The site on this target, the cellobiose-specific IIA component of a PTS system from the Terrabacteria group, posed a mixed chemical problem. Its largely helical surface set greasy methionines and leucines among acidic side chains, with glycines leaving shallow gaps between them. A binder had to cover the nonpolar patches without burying carboxylates that lacked a polar partner.

The target sequence was: MEEEKSPMTGMTQEEKDEYVMGKAMDIIMGSGDARLHASKAMDHIAKGELDEAKAELKEADKLQAEAHNVQTEMIQGDIRGGDEKMGYYVLFAHAQDTLMTIQVEINMTKSMLKIAKNYEKRLADLEAKVQG

The starting antibody Fv was: VH: QVQLVQSGAEVKKPGASVKVSCKAFGYTFTSSLIHWVRQAPGQGLEWVGWIDPESGETNYAQKFQGRVTMTRDTSISTAYMELSRLRSDDTAVYYCARPLFYSRRLHALAYWGQGTMVTVSS VL: DIQMTQSPSSVSASVGDRVTIACRASQSVGSYLNWYQQRPGKAPQLLIYAASMLHSGVPSRFSGSGSGTDFTLTINSLQPEDFATYYCQQGLGGILTFGGGTKLEIK

Folding the sequences together gives this model.
């Protein structure tokens, strides 16, 4: 298994604090950007613009996955210990809360898209019967 | 102590190129983006672009696309900005800067070089 | 690109005054708006990040507020060292833009 070297190796405590704070901010902002796309997708669903909603959700998924990867790398480093042990930071705890909450919003928006597609199909079937 | 030390002032003629260096001290050079920002005399701040020293990836402001090249040498913790086909309105102080917290999304420029004056005159 | 509009472009004030500087983005930048101070002949210095977070070592008389498109920097009880030019800046999507600056002058 090829292990990616952590920048935390050899850092002073002050540098480690700054690094962990930066990763927490990257998670919060990246997940926040994903939420923006999920909100746009919901707006499209409300207007019946289901292809546009799907495109927004694809972008939301990409951004959320990137934010999640940052969290995963930090947790795995903390588990390995030594220079990569980060300890407890309130901002990182908040970043994890933000990531999880926004994942729920994305998942619910995906569920709403599935519902909207099902009803659109059923309405199209009914319309065909009325005309025929 | 985080410090960014830039190369000295340059005087160039229109059509020439200039290459400004920015040497980093006191932090892990490859862990943070390096931004370049310029300021014409008596004018505001203008973002030129950034480089990721780890990968060499760059992102340039549209205005400079095709005229600016950002590079780095990780062995000496130094970033470079080269601006070609110089014009008189490229006369400015050019700063390198590093974001707060090693953040790659916040782009809050917490650490600045001392600036490099580039004068373009006929 | 997202345009950043600062107002006023200059303001005259006295030591002890309260000053408010406005910054407007052409589209939402969430809370990801930063403020800088630049004294004559010096590099800019970060004051506020993420709209309202005070950078280390910055006096508490500085504060920031706002989200979306409208942001303010407030300086309470101006000191002689606060007479400088102030810039707002956004970096959404990794493309940075600065406001035009607000020069704060002694009356």
């Amino acid at each position: 298994m090829e292990e990616e070297k952590s920048p935390m190796t050899g850092m002073t405590q002050e540098e480690k604090d700054e690094y962990v704070m930066g990763k927490a901010m990257d998670i919060i902002m990246g997940s926040g950007d994903a939420r923006l796309h999920a909100s746009k997708a919901m707006d499209h669903i409300a207007k019946g613009e289901l292809d546009e909603a799907k495109a927004e959700l694809k972008e939301a998924d990409k951004l959320q996955a990137e934010a999640h990867n940052v969290q995963t790398e930090m947790i795995q480093g903390d588990i390995r210990g030594g220079d990569e042990k980060m300890g407890y930071y309130v901002l990182f705890a908040h970043a994890q809360d933000t990531l999880m909450t926004i994942q729920v919003e994305i998942n619910m928006t995906k569920s709403m898209l599935k519902i909207a597609k099902n009803y659109e199909k059923r309405l199209a079937d009914l319309e065909a019967k009325v005309q025929g | 102590q985080v410090q960014l030390v830039q190369s000295g002032a340059e005087v160039k003629k229109p059509g020439a190129s200039v290459k400004v260096s920015c040497k980093a001290f006191g932090y892990t050079f490859t862990s943070s983006l390096i931004h370049w920002v310029r300021q014409a005399p008596g004018q505001g701040l203008e973002w030129v672009g950034w480089i990721d020293p780890e990968s060499g990836e760059t992102n340039y402001a549209q205005k400079f696309q095709g005229r600016v090249t950002m590079t780095r040498d990780t062995s000496i913790s130094t970033a470079y900005m080269e601006l070609s086909r110089l014009r008189s309105d490229d006369t400015a102080v050019y700063y390198c800067a590093r974001p707060l917290f090693y953040s790659r999304r916040l782009h809050a420029l917490a650490y600045w070089g001392q600036g490099t004056m580039v004068t373009v005159s006929s | 690109d997202i345009q950043m509009t600062q107002s006023p472009s200059s303001v005259s004030a006295s030591v002890g005054d309260r000053v408010t500087i406005a910054c407007r983005a052409s589209q939402s930048v969430g809370s990801y708006l930063n403020w800088y101070q630049q004294r004559p002949g010096k590099a800019p210095q970060l004051l506020i990040y993420a709209a309202s977070m005070l950078h280390s070592g910055v006096p508490s008389r500085f504060s920031g507020s706002g989200s979306g498109t409208d942001f303010t920097l407030t300086i309470n009880s101006l000191q002689p060292e606060d007479f400088a030019t102030y810039y707002c800046q956004q970096g959404l999507g990794g493309i940075l833009t600065f406001g035009g600056g607000t020069k704060l002058e002694i009356k």

Numbering is sequential along each chain, with H: and L: marking the binder's heavy and light chains and unprefixed residues belonging to the target. All structures and binding effects here came from computation, not measurement. Each mutant was compared with the working design, the best one so far, which at first was the starting Fv.

The first mutant carried glutamine in place of H:Arg104 in CDR-H3 and methionine in place of L:Leu92 in CDR-L3. The arginine had made a backbone hydrogen bond to Asp26, and the leucine had only grazed Asp33. The pair was computed to be strongly unfavorable. No reliable bound arrangement emerged, so there were no new contacts to read. Losing a positive charge near an acidic surface may have mattered, but the swaps could not be separated.

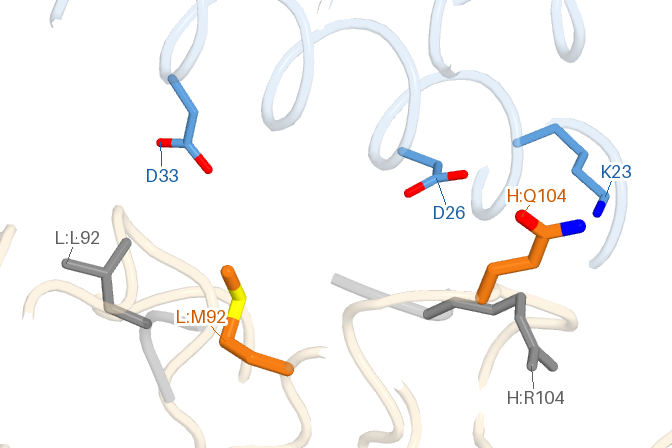
Glutamine in place of H:Arg104 and methionine in place of L:Leu92 near Lys23, Asp26 and Asp33, with old side chains gray, new ones orange and target residues blue. In every panel, a dashed line is a polar contact in that particular model; the text follows the consensus of the predictions, so the two can differ.

Next came arginine in place of H:Ser103 and lysine in place of H:Tyr111, both in CDR-H3. The serine had hydrogen-bonded to Asp26, while the tyrosine had brushed Glu18. This mutant was computed to be highly unfavorable, and its position on the target was uncertain. Extra positive charge was evidently not enough, perhaps because a long arginine could not reproduce serine's short-range hydrogen bond.

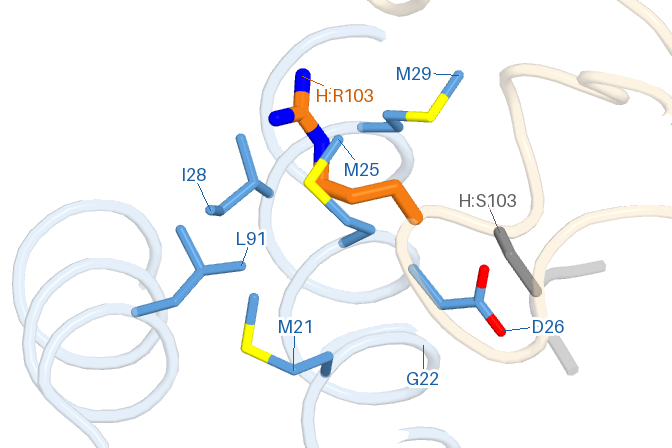
Arginine in place of H:Ser103, overlaid on the working design's pose near Gly22, Met25 and Asp26.

The third mutant put arginine in place of H:Leu106 in CDR-H3 and asparagine in place of L:Tyr32 in CDR-L1. Both old residues had rested against Met29. By a wide margin, the change was computed to be unfavorable. The model gave no dependable complex, plausibly because polar side chains had replaced the methionine's nonpolar cover.

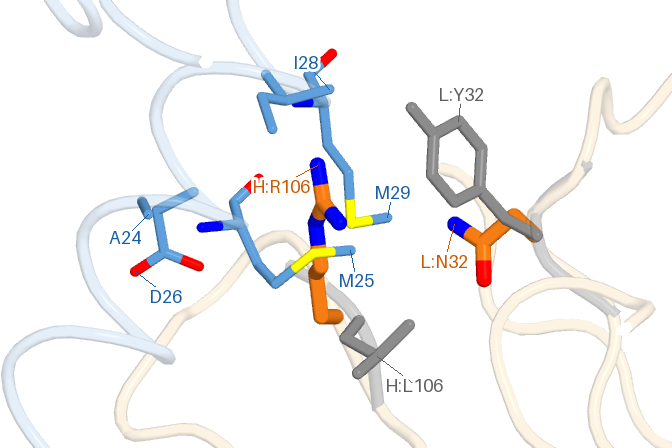
Arginine in place of H:Leu106 and asparagine in place of L:Tyr32, overlaid on the working design's pose near Met25 and Met29.

Within CDR-L1, threonine in place of L:Ser31 was then paired with valine in place of L:Tyr32. The serine had lacked any lasting target contact, and the tyrosine had lain against Met29. The result was computed to be favorable, and both swaps entered the working design. L:Val32 kept the packing with Met29, which L:Thr31 touched lightly. Elsewhere, H:Leu106 left Met29 and now lay against Met25, and H:Arg105 lost its salt bridge to Asp33. A compact nonpolar side chain may have fitted the methionine better than a bulky ring, although threonine could have contributed too.

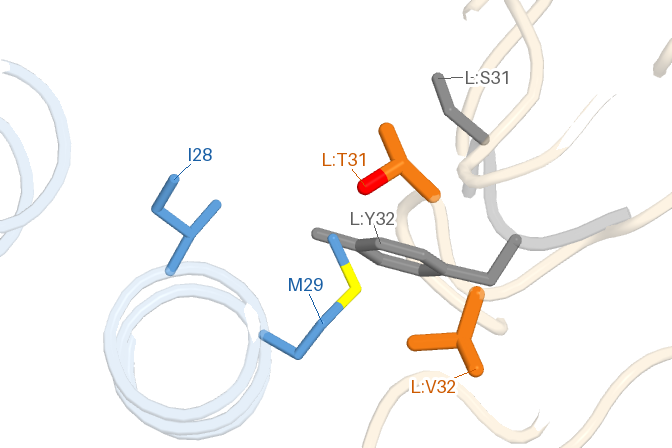
Valine in place of L:Tyr32 and threonine in place of L:Ser31, beside Ile28 and Met29.

On that background, a mutant combined arginine in place of H:Leu106 with alanine in place of L:Gly91 in CDR-L3. The leucine had been packed against Met25, whereas the glycine had no consistent partner on the target. These swaps were computed to be very unfavorable, leaving no trustworthy placement. Arginine at this position had now appeared in two poor mutants, suggesting that a charge was ill suited to the methionine patch.

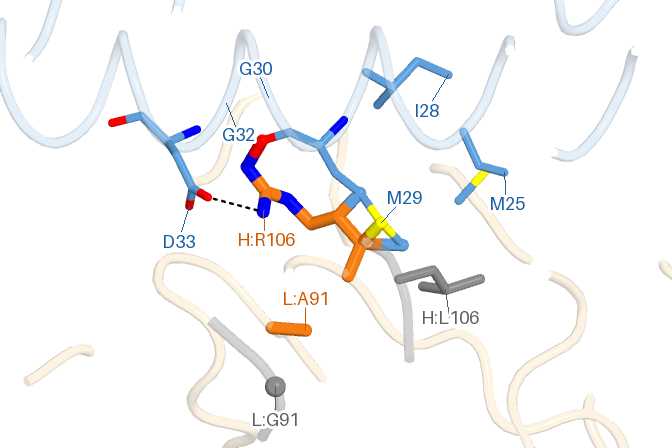
Arginine in place of H:Leu106 and alanine in place of L:Gly91, with Met25, Met29 and Asp33.

The sixth mutant had proline in place of H:Phe101 in CDR-H3 and asparagine in place of L:Val32. The phenylalanine had covered Met21 and Met25 and made a backbone-to-backbone hydrogen bond with Gly22, and the valine had contacted Met29. The effect was computed to be sharply unfavorable. No convincing complex was found. Proline lacks both an aromatic ring and a backbone NH, and asparagine is polar, so either swap could have undermined the methionine contacts.

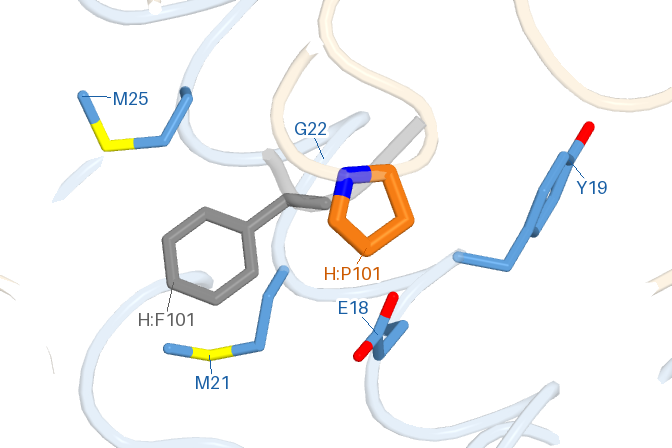
Proline in place of H:Phe101, superposed on the working design's pose near Met21, Gly22 and Met25.

Alanine in place of H:Phe101 followed, together with lysine in place of L:Val29 in CDR-L1. The ring had lain on Met21 and Met25, while the valine had just reached Leu36. This too was computed to be strongly unfavorable, with the binding geometry unresolved. Since alanine retains the backbone NH, loss of the ring was the simplest explanation shared with the proline mutant, though each had a second swap that might have been responsible.

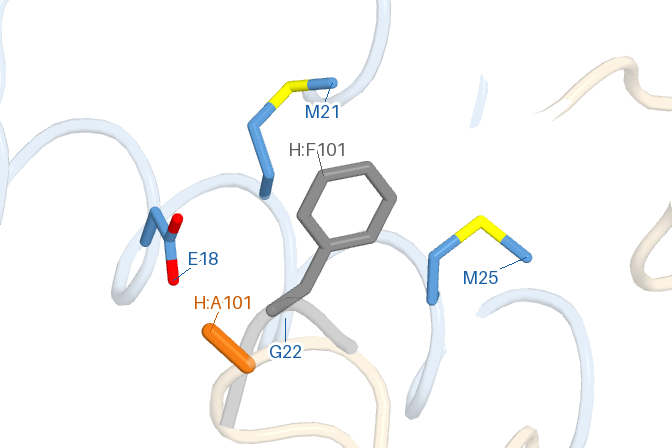
Alanine in place of H:Phe101, superposed on the working design's pose near Glu18, Met21, Gly22 and Met25.

The eighth mutant introduced leucine in place of H:Tyr27 in CDR-H1 and leucine in place of L:Gly30 in CDR-L1. The old residues had made only glancing contacts, with Glu15 and Leu36 respectively. Together the swaps were computed to be highly unfavorable. The Fv could not be placed with confidence, and those faint original contacts did not explain so large an effect.

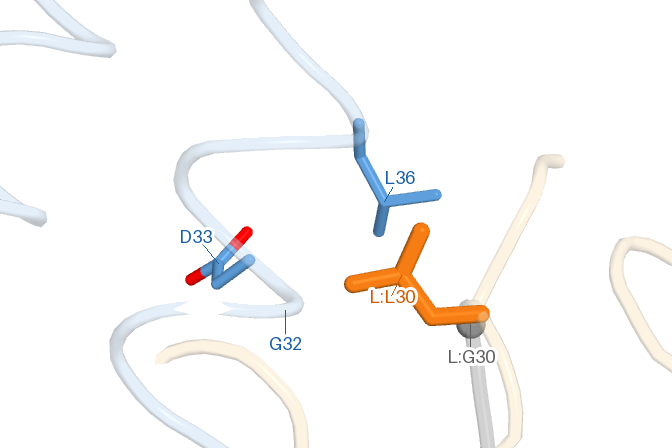
Leucine in place of L:Gly30, overlaid on the working design's pose near Gly32, Asp33 and Leu36.

The ninth mutant carried phenylalanine in place of H:Tyr102 in CDR-H3 and valine in place of L:Gly30. The tyrosine had leaned on Tyr19, and the glycine had skimmed Leu36. The pair was computed to be strongly favorable and joined the working design. H:Phe102 nestled among Met11, Glu15, Glu18 and Tyr19, making a backbone-to-backbone hydrogen bond with Glu18, while L:Val30 settled against Gly32 and Leu36. H:Thr28 gained hydrogen bonding to Glu15, partly through backbone, and H:Phe101 gained a backbone hydrogen bond to Glu18. Removing the hydroxyl may have let the ring sit closer, and valine may have filled the gap over Gly32 where the longer leucine was too bulky. Neither swap was tested alone.

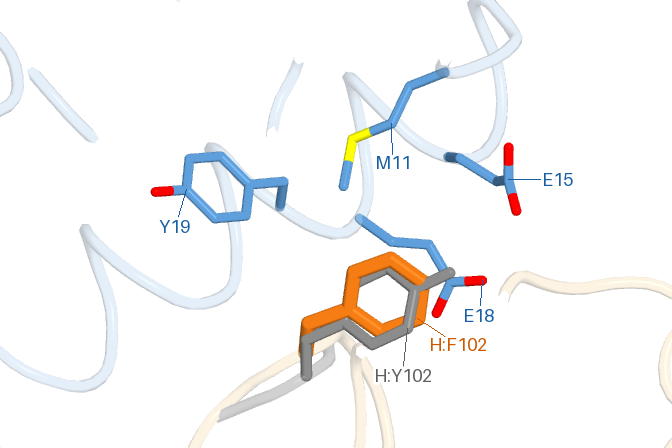
Phenylalanine in place of H:Tyr102, with Met11, Glu15, Glu18 and Tyr19.

Lysine in place of H:Arg98 in CDR-H3 was then tried with leucine in place of L:Ala50 in CDR-L2. The arginine had formed a salt bridge with Glu18, and the alanine had lightly touched Met25 and Met29. The combination was computed to be unfavorable by a large margin. L:Leu50 packed against Met25, H:Leu106 regained Met29 and H:Arg105 again bridged to Asp33. However, H:Lys98 held no stable target contact, and the recently gained hydrogen bonds of H:Thr28 and H:Phe101 disappeared. Lysine may have lacked the reach and geometry of the guanidinium group, or the larger leucine may have shifted the Fv.

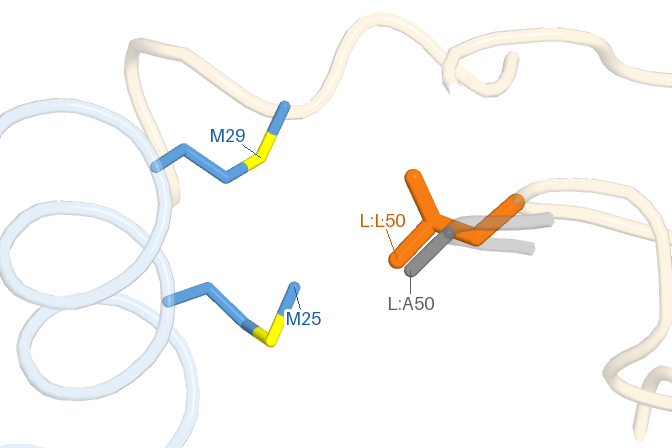
Leucine in place of L:Ala50, beside Met25 and Met29.

Another mutant had arginine in place of both H:Phe102 and L:Val30. The phenylalanine had contacted Met11, Glu15, Glu18 and Tyr19, and the valine had covered Gly32 and Leu36. It was computed to be very unfavorable. L:Arg30 lay against Asp33 and formed a salt bridge with it, and H:Arg105 recovered its own bridge there, but H:Arg102 merely brushed Met11, Glu18, Tyr19 and Gly22. The hydrogen bond from H:Phe101 to Glu18 was lost, as was the packing of L:Ser28 against Leu36 and of L:Leu92 against Asp33. The new ion pairs apparently could not repay the loss of close fit.

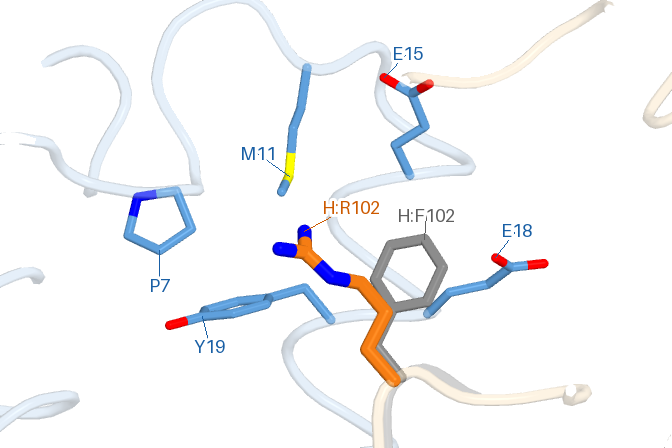
Arginine in place of H:Phe102, with Met11, Glu15, Glu18 and Tyr19.

The twelfth mutant combined glutamate in place of H:Ser103 with arginine in place of H:Leu106. The serine had sat against Gly22 while hydrogen-bonding to Asp26, and the leucine had contacted Met25. These changes were computed to be severely unfavorable and yielded no credible bound structure. Glutamate could have been repelled by Asp26 or crowded at Gly22, but the arginine, already seen in poor mutants, might have been enough by itself.

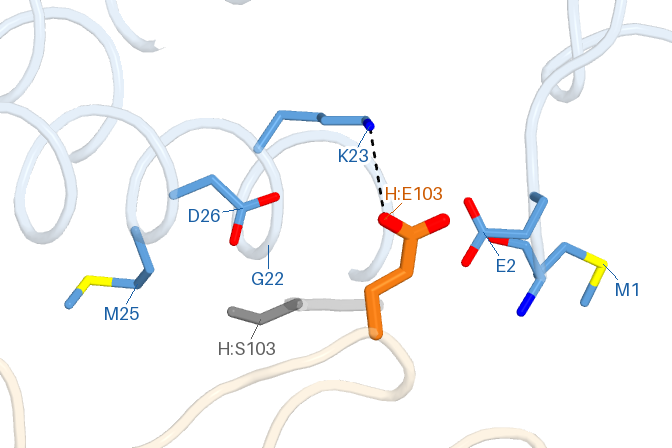
Glutamate in place of H:Ser103, near Gly22, Lys23, Met25 and Asp26.

Tyrosine in place of H:Arg105 in CDR-H3 came with lysine in place of L:Leu92. The arginine had stretched over Asp26, Met29 and Gly30, with a backbone hydrogen bond to Asp26 and a salt bridge to Glu66, while the leucine had rested on Asp33. The outcome was computed to be strongly unfavorable. H:Tyr105 preserved the packing and backbone bond but not the salt bridge, and L:Lys92 lay against Asp33 without forming one. H:Thr28 lost part of its hydrogen bonding to Glu15, H:Phe102 lost its packing with Met11, and H:Ser103 its packing with Gly22. The missing charge pair with Glu66 was a likely contributor.

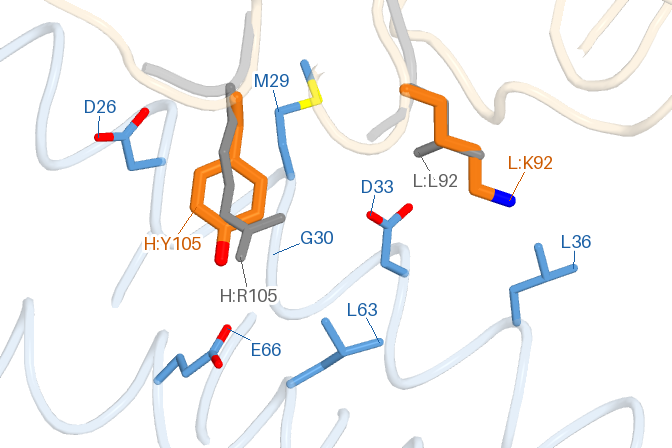
Tyrosine in place of H:Arg105 and lysine in place of L:Leu92, with Asp26, Met29, Asp33 and Glu66.

The fourteenth mutant put aspartate in place of H:Tyr27 and arginine in place of H:Ser103. The tyrosine had grazed Glu15, and the serine had fitted against Gly22 and bonded to Asp26. This pairing was computed to be highly unfavorable, and no well-defined complex resulted. Aspartate may have been repelled by Glu15. Every longer replacement for H:Ser103 had also been part of a poor mutant, consistent with limited room there.

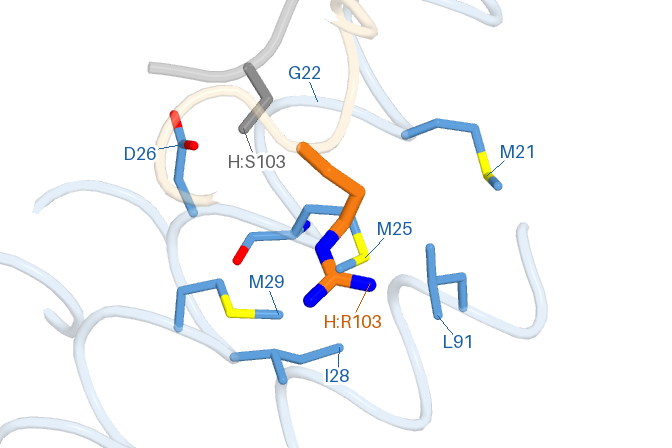
Arginine in place of H:Ser103, superposed on the working design's pose near Gly22, Met25 and Asp26.

The best design overall was the ninth mutant, with phenylalanine in place of H:Tyr102, valine in place of L:Gly30, threonine in place of L:Ser31 and valine in place of L:Tyr32. Relative to the start, this set was computed to be strongly favorable, and its interface was predicted with moderate confidence.

Its sequence was: VH: QVQLVQSGAEVKKPGASVKVSCKAFGYTFTSSLIHWVRQAPGQGLEWVGWIDPESGETNYAQKFQGRVTMTRDTSISTAYMELSRLRSDDTAVYYCARPLFFSRRLHALAYWGQGTMVTVSS VL: DIQMTQSPSSVSASVGDRVTIACRASQSVVTVLNWYQQRPGKAPQLLIYAASMLHSGVPSRFSGSGSGTDFTLTINSLQPEDFATYYCQQGLGGILTFGGGTKLEIK

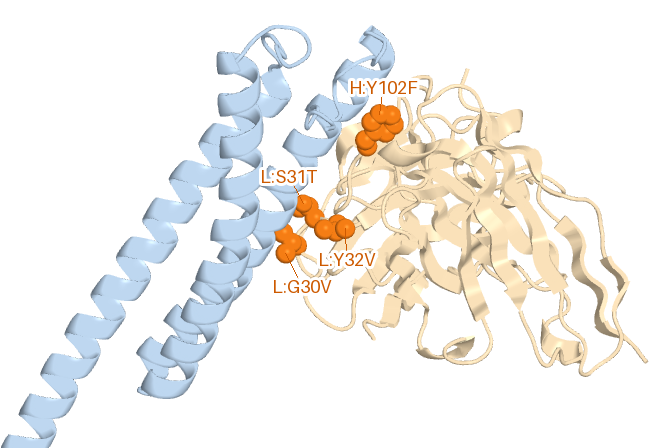
The whole final complex, with the target pale blue, the binder pale orange and the side chains that differ from the start as orange spheres.

The predictions favored an interface carried by CDR-H3, with nonpolar side chains over the methionines: H:Phe101 on Met21 and Met25, H:Phe102 against Met11 and Tyr19, and H:Leu106 on Met25. The acids were best met by well-placed partners, namely H:Arg98 for Glu18, H:Arg105 for Glu66, H:Thr28 for Glu15, and the small H:Ser103 for Asp26, supported by backbone hydrogen bonds from H:Arg104 and H:Arg105. On the light chain, the models preferred compact hydrophobes, L:Val30 over Gly32 and Leu36 and L:Val32 on Met29, flanked by L:Ser28 on Leu36 and L:Leu92 on Asp33.

The predictions disfavored mutants that removed the aromatic rings at H:Phe101 or H:Phe102, lengthened H:Ser103, replaced the interface arginines, or put charged or polar groups at H:Leu106 or L:Val32. Salt bridges to Asp33 appeared dispensable. Because the swaps always came in pairs, these preferences remained inferences, but they consistently pointed to close fit over added positive charge, despite the acidity of the site.